User: What is the target, and where does the binder sit?

Advisor: It is a PAS domain-containing protein from Rhodospirillales, possibly just one domain of it. The site is a hydrophobic patch across helices and strands, bordered by arginines.

User: Here is the target: MYSVTVTSDTAENQVSDTLPEQAEEHLKWAVRYWDEHRGHRAMPARGDVDPMDFPRLLPTTYLLERTPNDNFIVRVAGTRFREVYGREVTGEKISEFIPSDSGRDFHHDVELCCKHIGPVFRDGRANWRPSGVATRFQRVMLPLGDRDSFVDHLLGFAIFFDEDGVPEI
And the starting minibinder: SLEERYRKLAEHLKDQFFRELERIKEKYERKRGKGDGGPSPIEYFKELINLYDRYKRMFERLRELFDEDDFDFDDDDDLFPWFQ
How do they meet?

Advisor: Mainly through the binder's second helix, whose Phe45, Leu48 and Ile49 cover the target's Pro51, Met52, Phe54 and Leu58. All structures and outcomes here are model predictions, untested by experiment.

User: Each substitution is made in the best binder so far, the incumbent. What does Pro41Tyr do?

Advisor: The design ranks far better and becomes the incumbent. Proline only rests against the target's Arg46. Tyrosine keeps that contact and hydrogen-bonds to the backbones of Arg46 and Val49, probably anchoring this end of the helix.

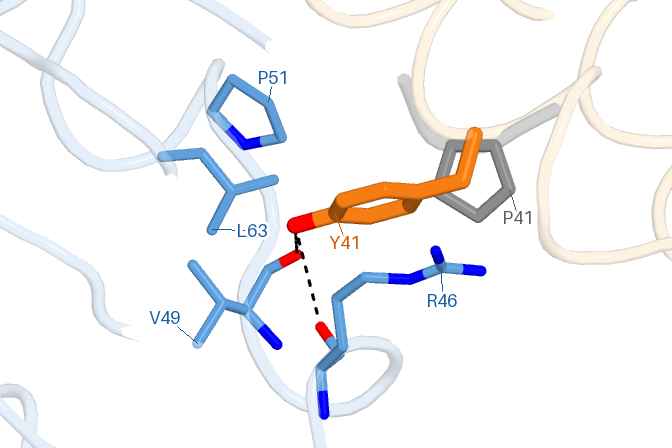
Pro41Tyr near target Arg46 and Val49, with the old side chain gray, the new one orange and target residues blue. Dashes in these pictures mark polar contacts in a single prediction; the description keeps to bonds found in a majority of the models.

User: And Tyr41Thr with Gln84Glu?

Advisor: Predicted affinity decreases sharply. Threonine still touches the target's Arg46 but loses the backbone hydrogen bonds, presumably being too short. Binder position 84 gives up only a marginal contact, so tyrosine's removal is the likelier cause.

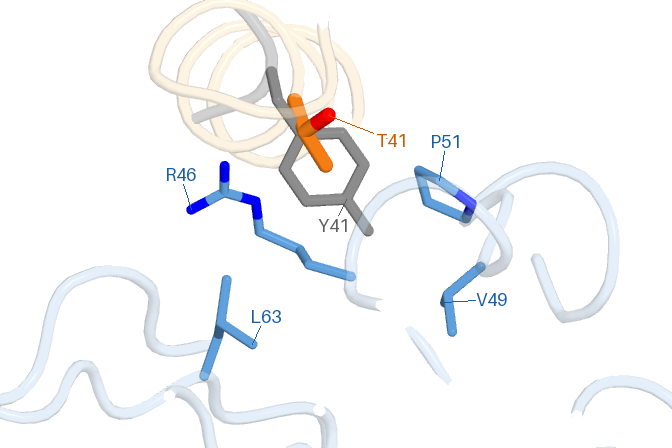
Tyr41Thr near target Arg46 and Val49.

User: What about Gly37Glu and Gly38Glu?

Advisor: The calculation favors the pair, which is carried forward. Both glycines lie by the target's Arg46. Glu37 loses a backbone hydrogen bond there, but Glu38 forms a salt bridge with it and hydrogen-bonds to target His153, despite nearby Glu65. Replacing flexible glycines may also steady the helix.

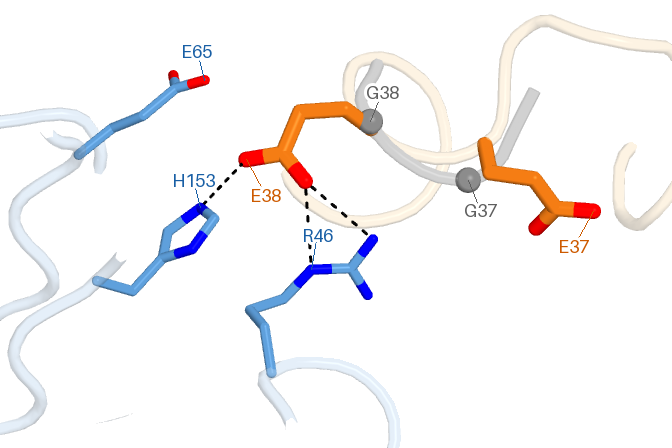
Gly37Glu and Gly38Glu near target Arg46, Glu65 and His153.

User: Asp53His with Pro81Arg?

Advisor: The rank is about the same, so the incumbent stays. Histidine lies against the target's Thr79 without aspartate's hydrogen bond, and binder Arg57 loses its salt bridge to Glu83. Neither seems essential. The new Arg81 only grazes target Arg56.

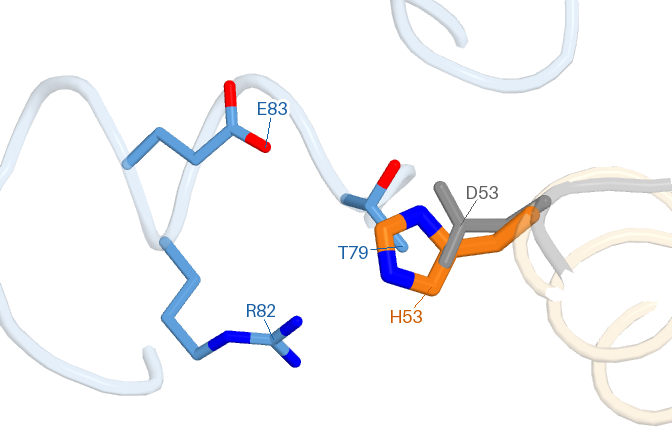
Asp53His near target Thr79, Arg82 and Glu83.

User: And Pro81Arg alone?

Advisor: Predicted affinity is essentially unchanged. Proline has no lasting contact here, and arginine merely brushes the target's Arg56. Binder Phe80 settles against target Pro55 without evident benefit.

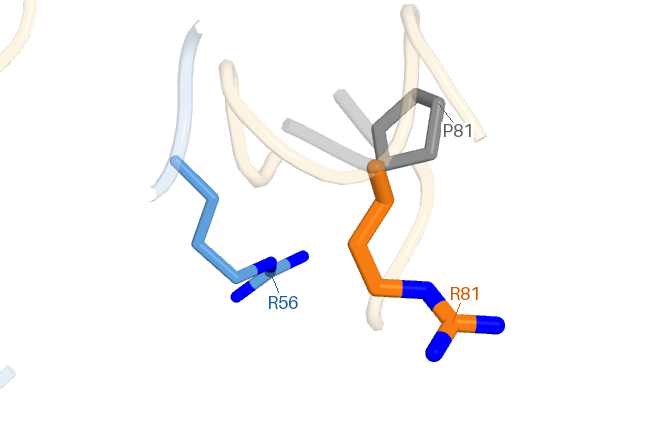
Pro81Arg near target Arg56.

User: Pro81Arg together with Gln84Ile?

Advisor: That ranks level with the incumbent. The binder's tail gains a faint touch on target Arg56 at position 81 and loses one at 84.

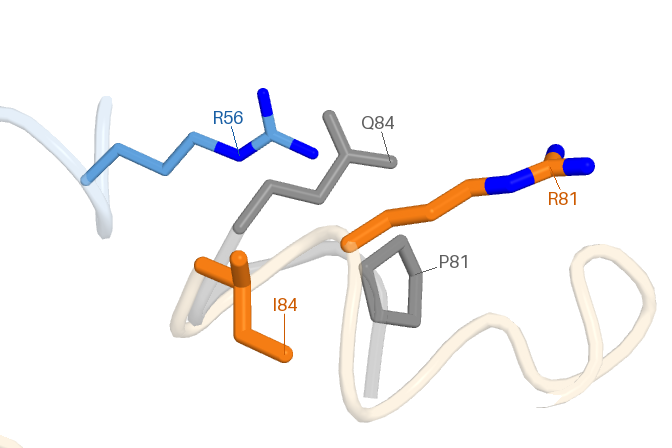
Pro81Arg and Gln84Ile near target Arg56.

User: What does Asn50Glu do?

Advisor: It is neither favored nor disfavored. Neither side chain holds a contact with the target, so the added charge has no steady partner.

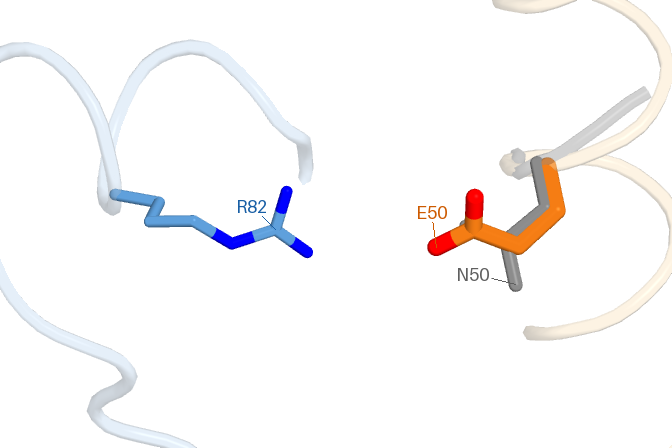
Asn50Glu near target Arg82.

User: How about Pro39Glu, Tyr52Gln, Asp67Gly and Gln84Val?

Advisor: Predicted affinity increases, making this the incumbent. Glu39 forms a salt bridge with the target's Arg75, where proline made no contact. Gln52 trades tyrosine's packing on target Pro55 and Leu58 for a hydrogen bond to Pro55's backbone and contact with Pro59. The backbones of binder Pro81 and Val84 hydrogen-bond to target Arg56, while Gly67 stays clear. No single substitution can be credited.

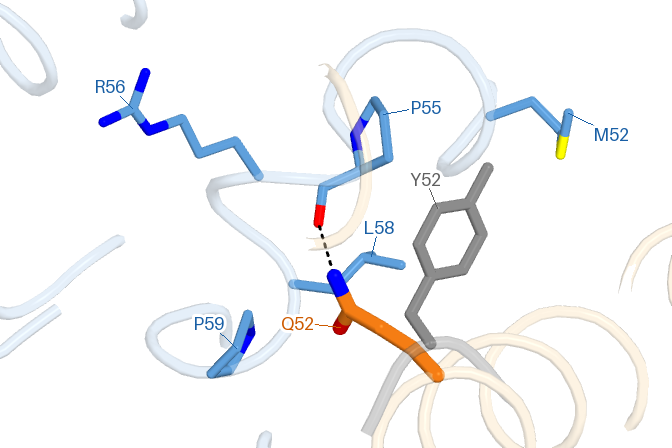
Tyr52Gln near target Pro55, Leu58 and Pro59.

User: Glu37Leu, Ile42Met, Ile49His and Gln52Asn?

Advisor: The design ranks far worse. Histidine brings a polar ring to the target's hydrophobic Leu58, where isoleucine packed, which may be costly despite a new backbone hydrogen bond. The shorter Asn52 loses the bond to target Pro55. Met42 shifts from target Val76 toward Leu63 and His153, and position 37 stays peripheral. Any of these could contribute.

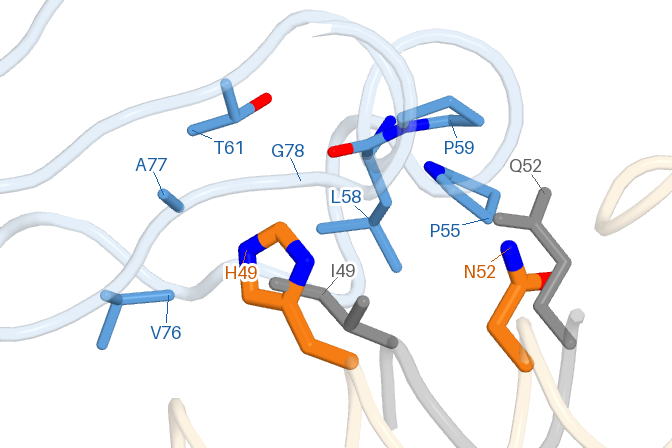
Ile49His and Gln52Asn near target Pro55, Leu58 and Val76.

User: Tyr41Ser with Ile49Trp?

Advisor: The calculation strongly disfavors it, and the binder docks differently. Ser41 moves to the target's Thr79, while Trp49 leaves Leu58 and Gly78 for Arg46, Val49 and Pro51, tyrosine's former surroundings. Losing one anchor while enlarging another plausibly upsets the fit.

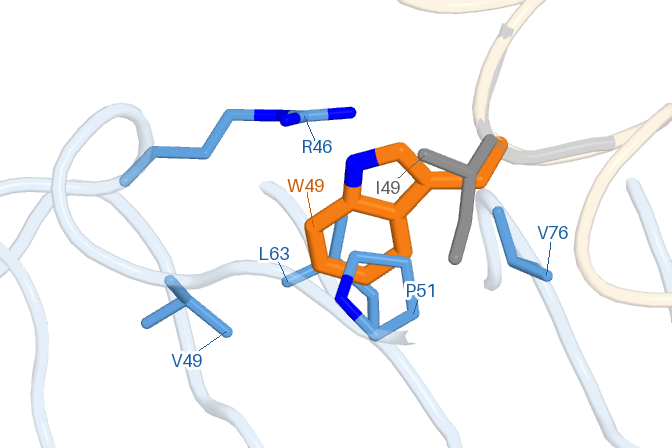
Ile49Trp near target Arg46, Val49 and Pro51, with the old binder laid onto the new pose.

User: Phe45His, Lys46Arg, Leu48Met and Gln52Glu?

Advisor: Predicted affinity decreases greatly, and the binder finds no reliable placement. In the incumbent, Phe45 nestles among the target's Pro51, Phe54, Leu58, Thr61, Leu63 and Val76, with Leu48 on Pro51 and Met52. A polar histidine in that hollow is the main suspect, though it is not isolated.

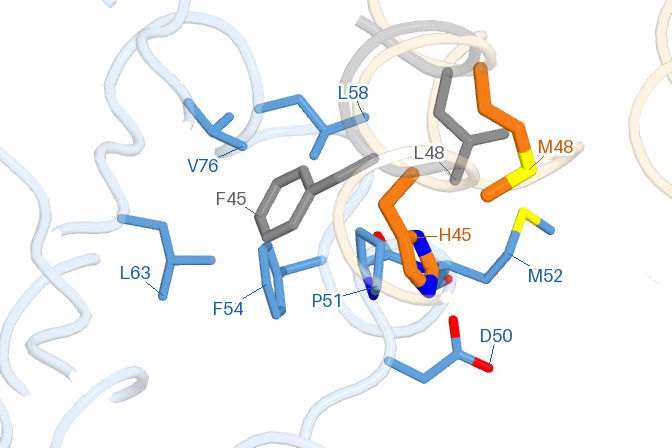
Phe45His and Leu48Met near target Pro51, Met52 and Phe54, with the variant laid onto the earlier pose.

User: What about Glu38Ala and Lys46Glu?

Advisor: The rank holds about steady. Alanine gives up the bonds to the target's Arg46 and His153 but also removes a negative charge near Glu65, perhaps an even trade. Binder position 46 only skims the target with either charge. The Glu38 salt bridge therefore looks dispensable.

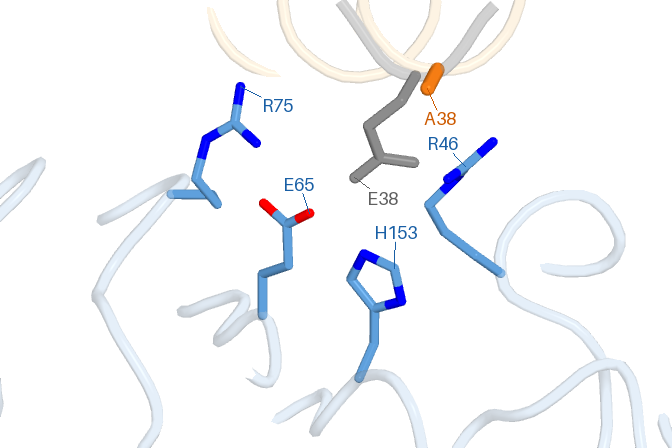
Glu38Ala near target Arg46, Glu65 and His153.

User: Glu37Asp, Glu39Gln, Tyr41Leu and Ile49Val?

Advisor: This design ranks worse. Gln39 loses the salt bridge to the target's Arg75, Leu41 cannot hydrogen-bond to Val49's backbone, and the smaller valine at binder position 49 scarcely reaches Leu58 and Gly78. Asp37 remains marginal. The losses may add up.

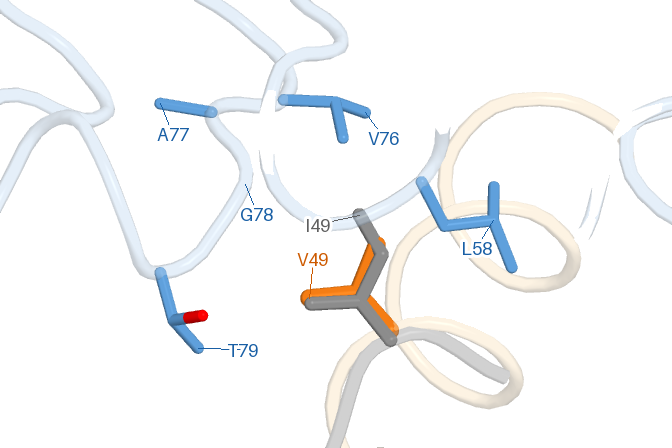
Ile49Val near target Leu58, Val76 and Gly78.

User: Tyr41His with Ile42Leu?

Advisor: Predicted affinity is about the same. Like tyrosine, histidine lies against the target's Arg46 and hydrogen-bonds to Val49's backbone, which may explain the tolerance. Leu42 keeps contact with target Arg75 but drops Val76.

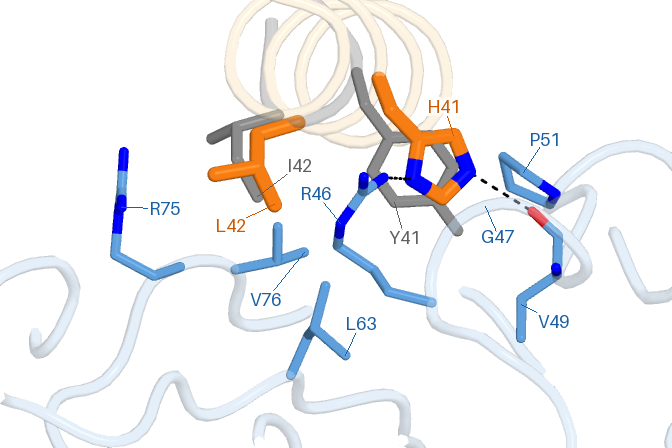
Tyr41His and Ile42Leu near target Arg46, Val49 and Arg75.

User: Glu26Lys, Asp53His, Glu64Lys and Val84Thr?

Advisor: The calculation has no clear preference. Binder positions 26 and 64 are off the interface before and after. His53 keeps the contact with target Thr79, and Thr84 keeps the hydrogen bond to Arg56, which uses its backbone.

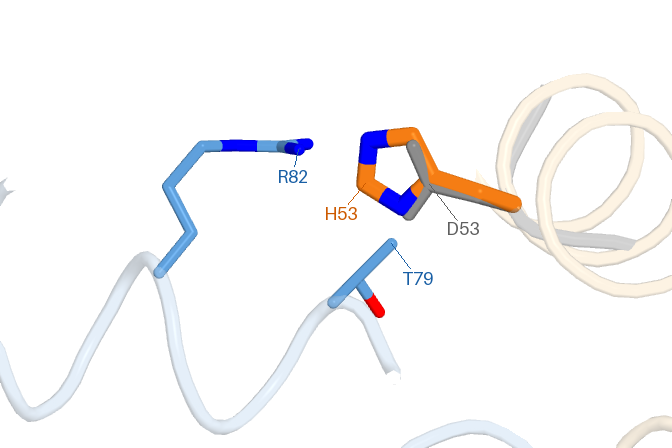
Asp53His near target Thr79 and Arg82.

User: And Lys25Val with Tyr41Trp?

Advisor: It ranks alongside the incumbent without replacing it. Valine rests on the target's Met52 as lysine did. Tryptophan retains the Arg46 contact and the bond to Val49's backbone, reaching Leu63 instead of Pro51. Aromatic hydrogen-bond donors seem to suit this spot.

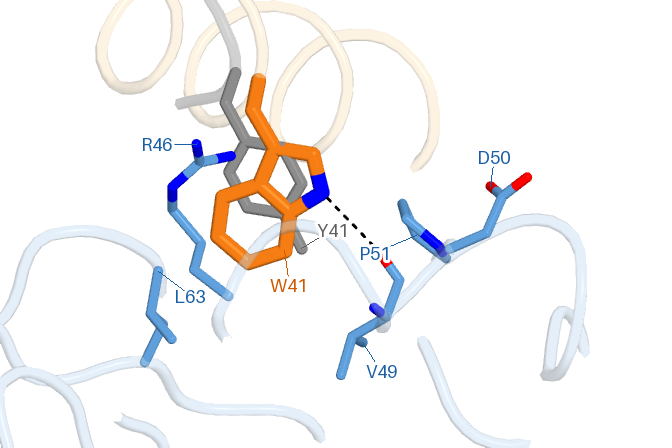
Tyr41Trp near target Arg46, Val49 and Leu63.

User: Which design is best overall?

Advisor: The one carrying Gly37Glu, Gly38Glu, Pro39Glu, Pro41Tyr, Tyr52Gln, Asp67Gly and Gln84Val. It ranks far better than the start, with a confidently predicted interface.

Its sequence is: SLEERYRKLAEHLKDQFFRELERIKEKYERKRGKGDEEESYIEYFKELINLQDRYKRMFERLRELFGEDDFDFDDDDDLFPWFV

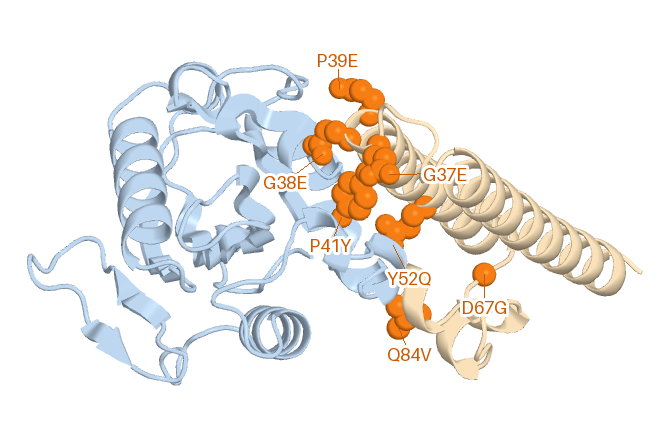
The final complex, target pale blue and binder pale orange, with side chains that differ from the start as orange spheres.

User: What does this target want from a binder?

Advisor: The predictions favor an aromatic hydrogen-bond donor at binder position 41, lying against target Arg46 and reaching Val49's backbone. Tyrosine has the clearest support, with histidine and tryptophan comparable. They also favor a hydrophobic core of Phe45, Leu48 and Ile49 over the target's Pro51, Met52, Phe54 and Leu58, with isoleucine or leucine at binder position 42.

At the rim, the favored design pairs Glu39 with target Arg75 and Gln52 with Pro55's backbone, though neither is tested alone. Binder positions 38, 50, 53, 81 and 84 appear tolerant.

The predictions argue against small or aliphatic residues at 41, histidine at 45 or 49, and shrinking or enlarging Ile49, although those warnings rest mostly on combined substitutions.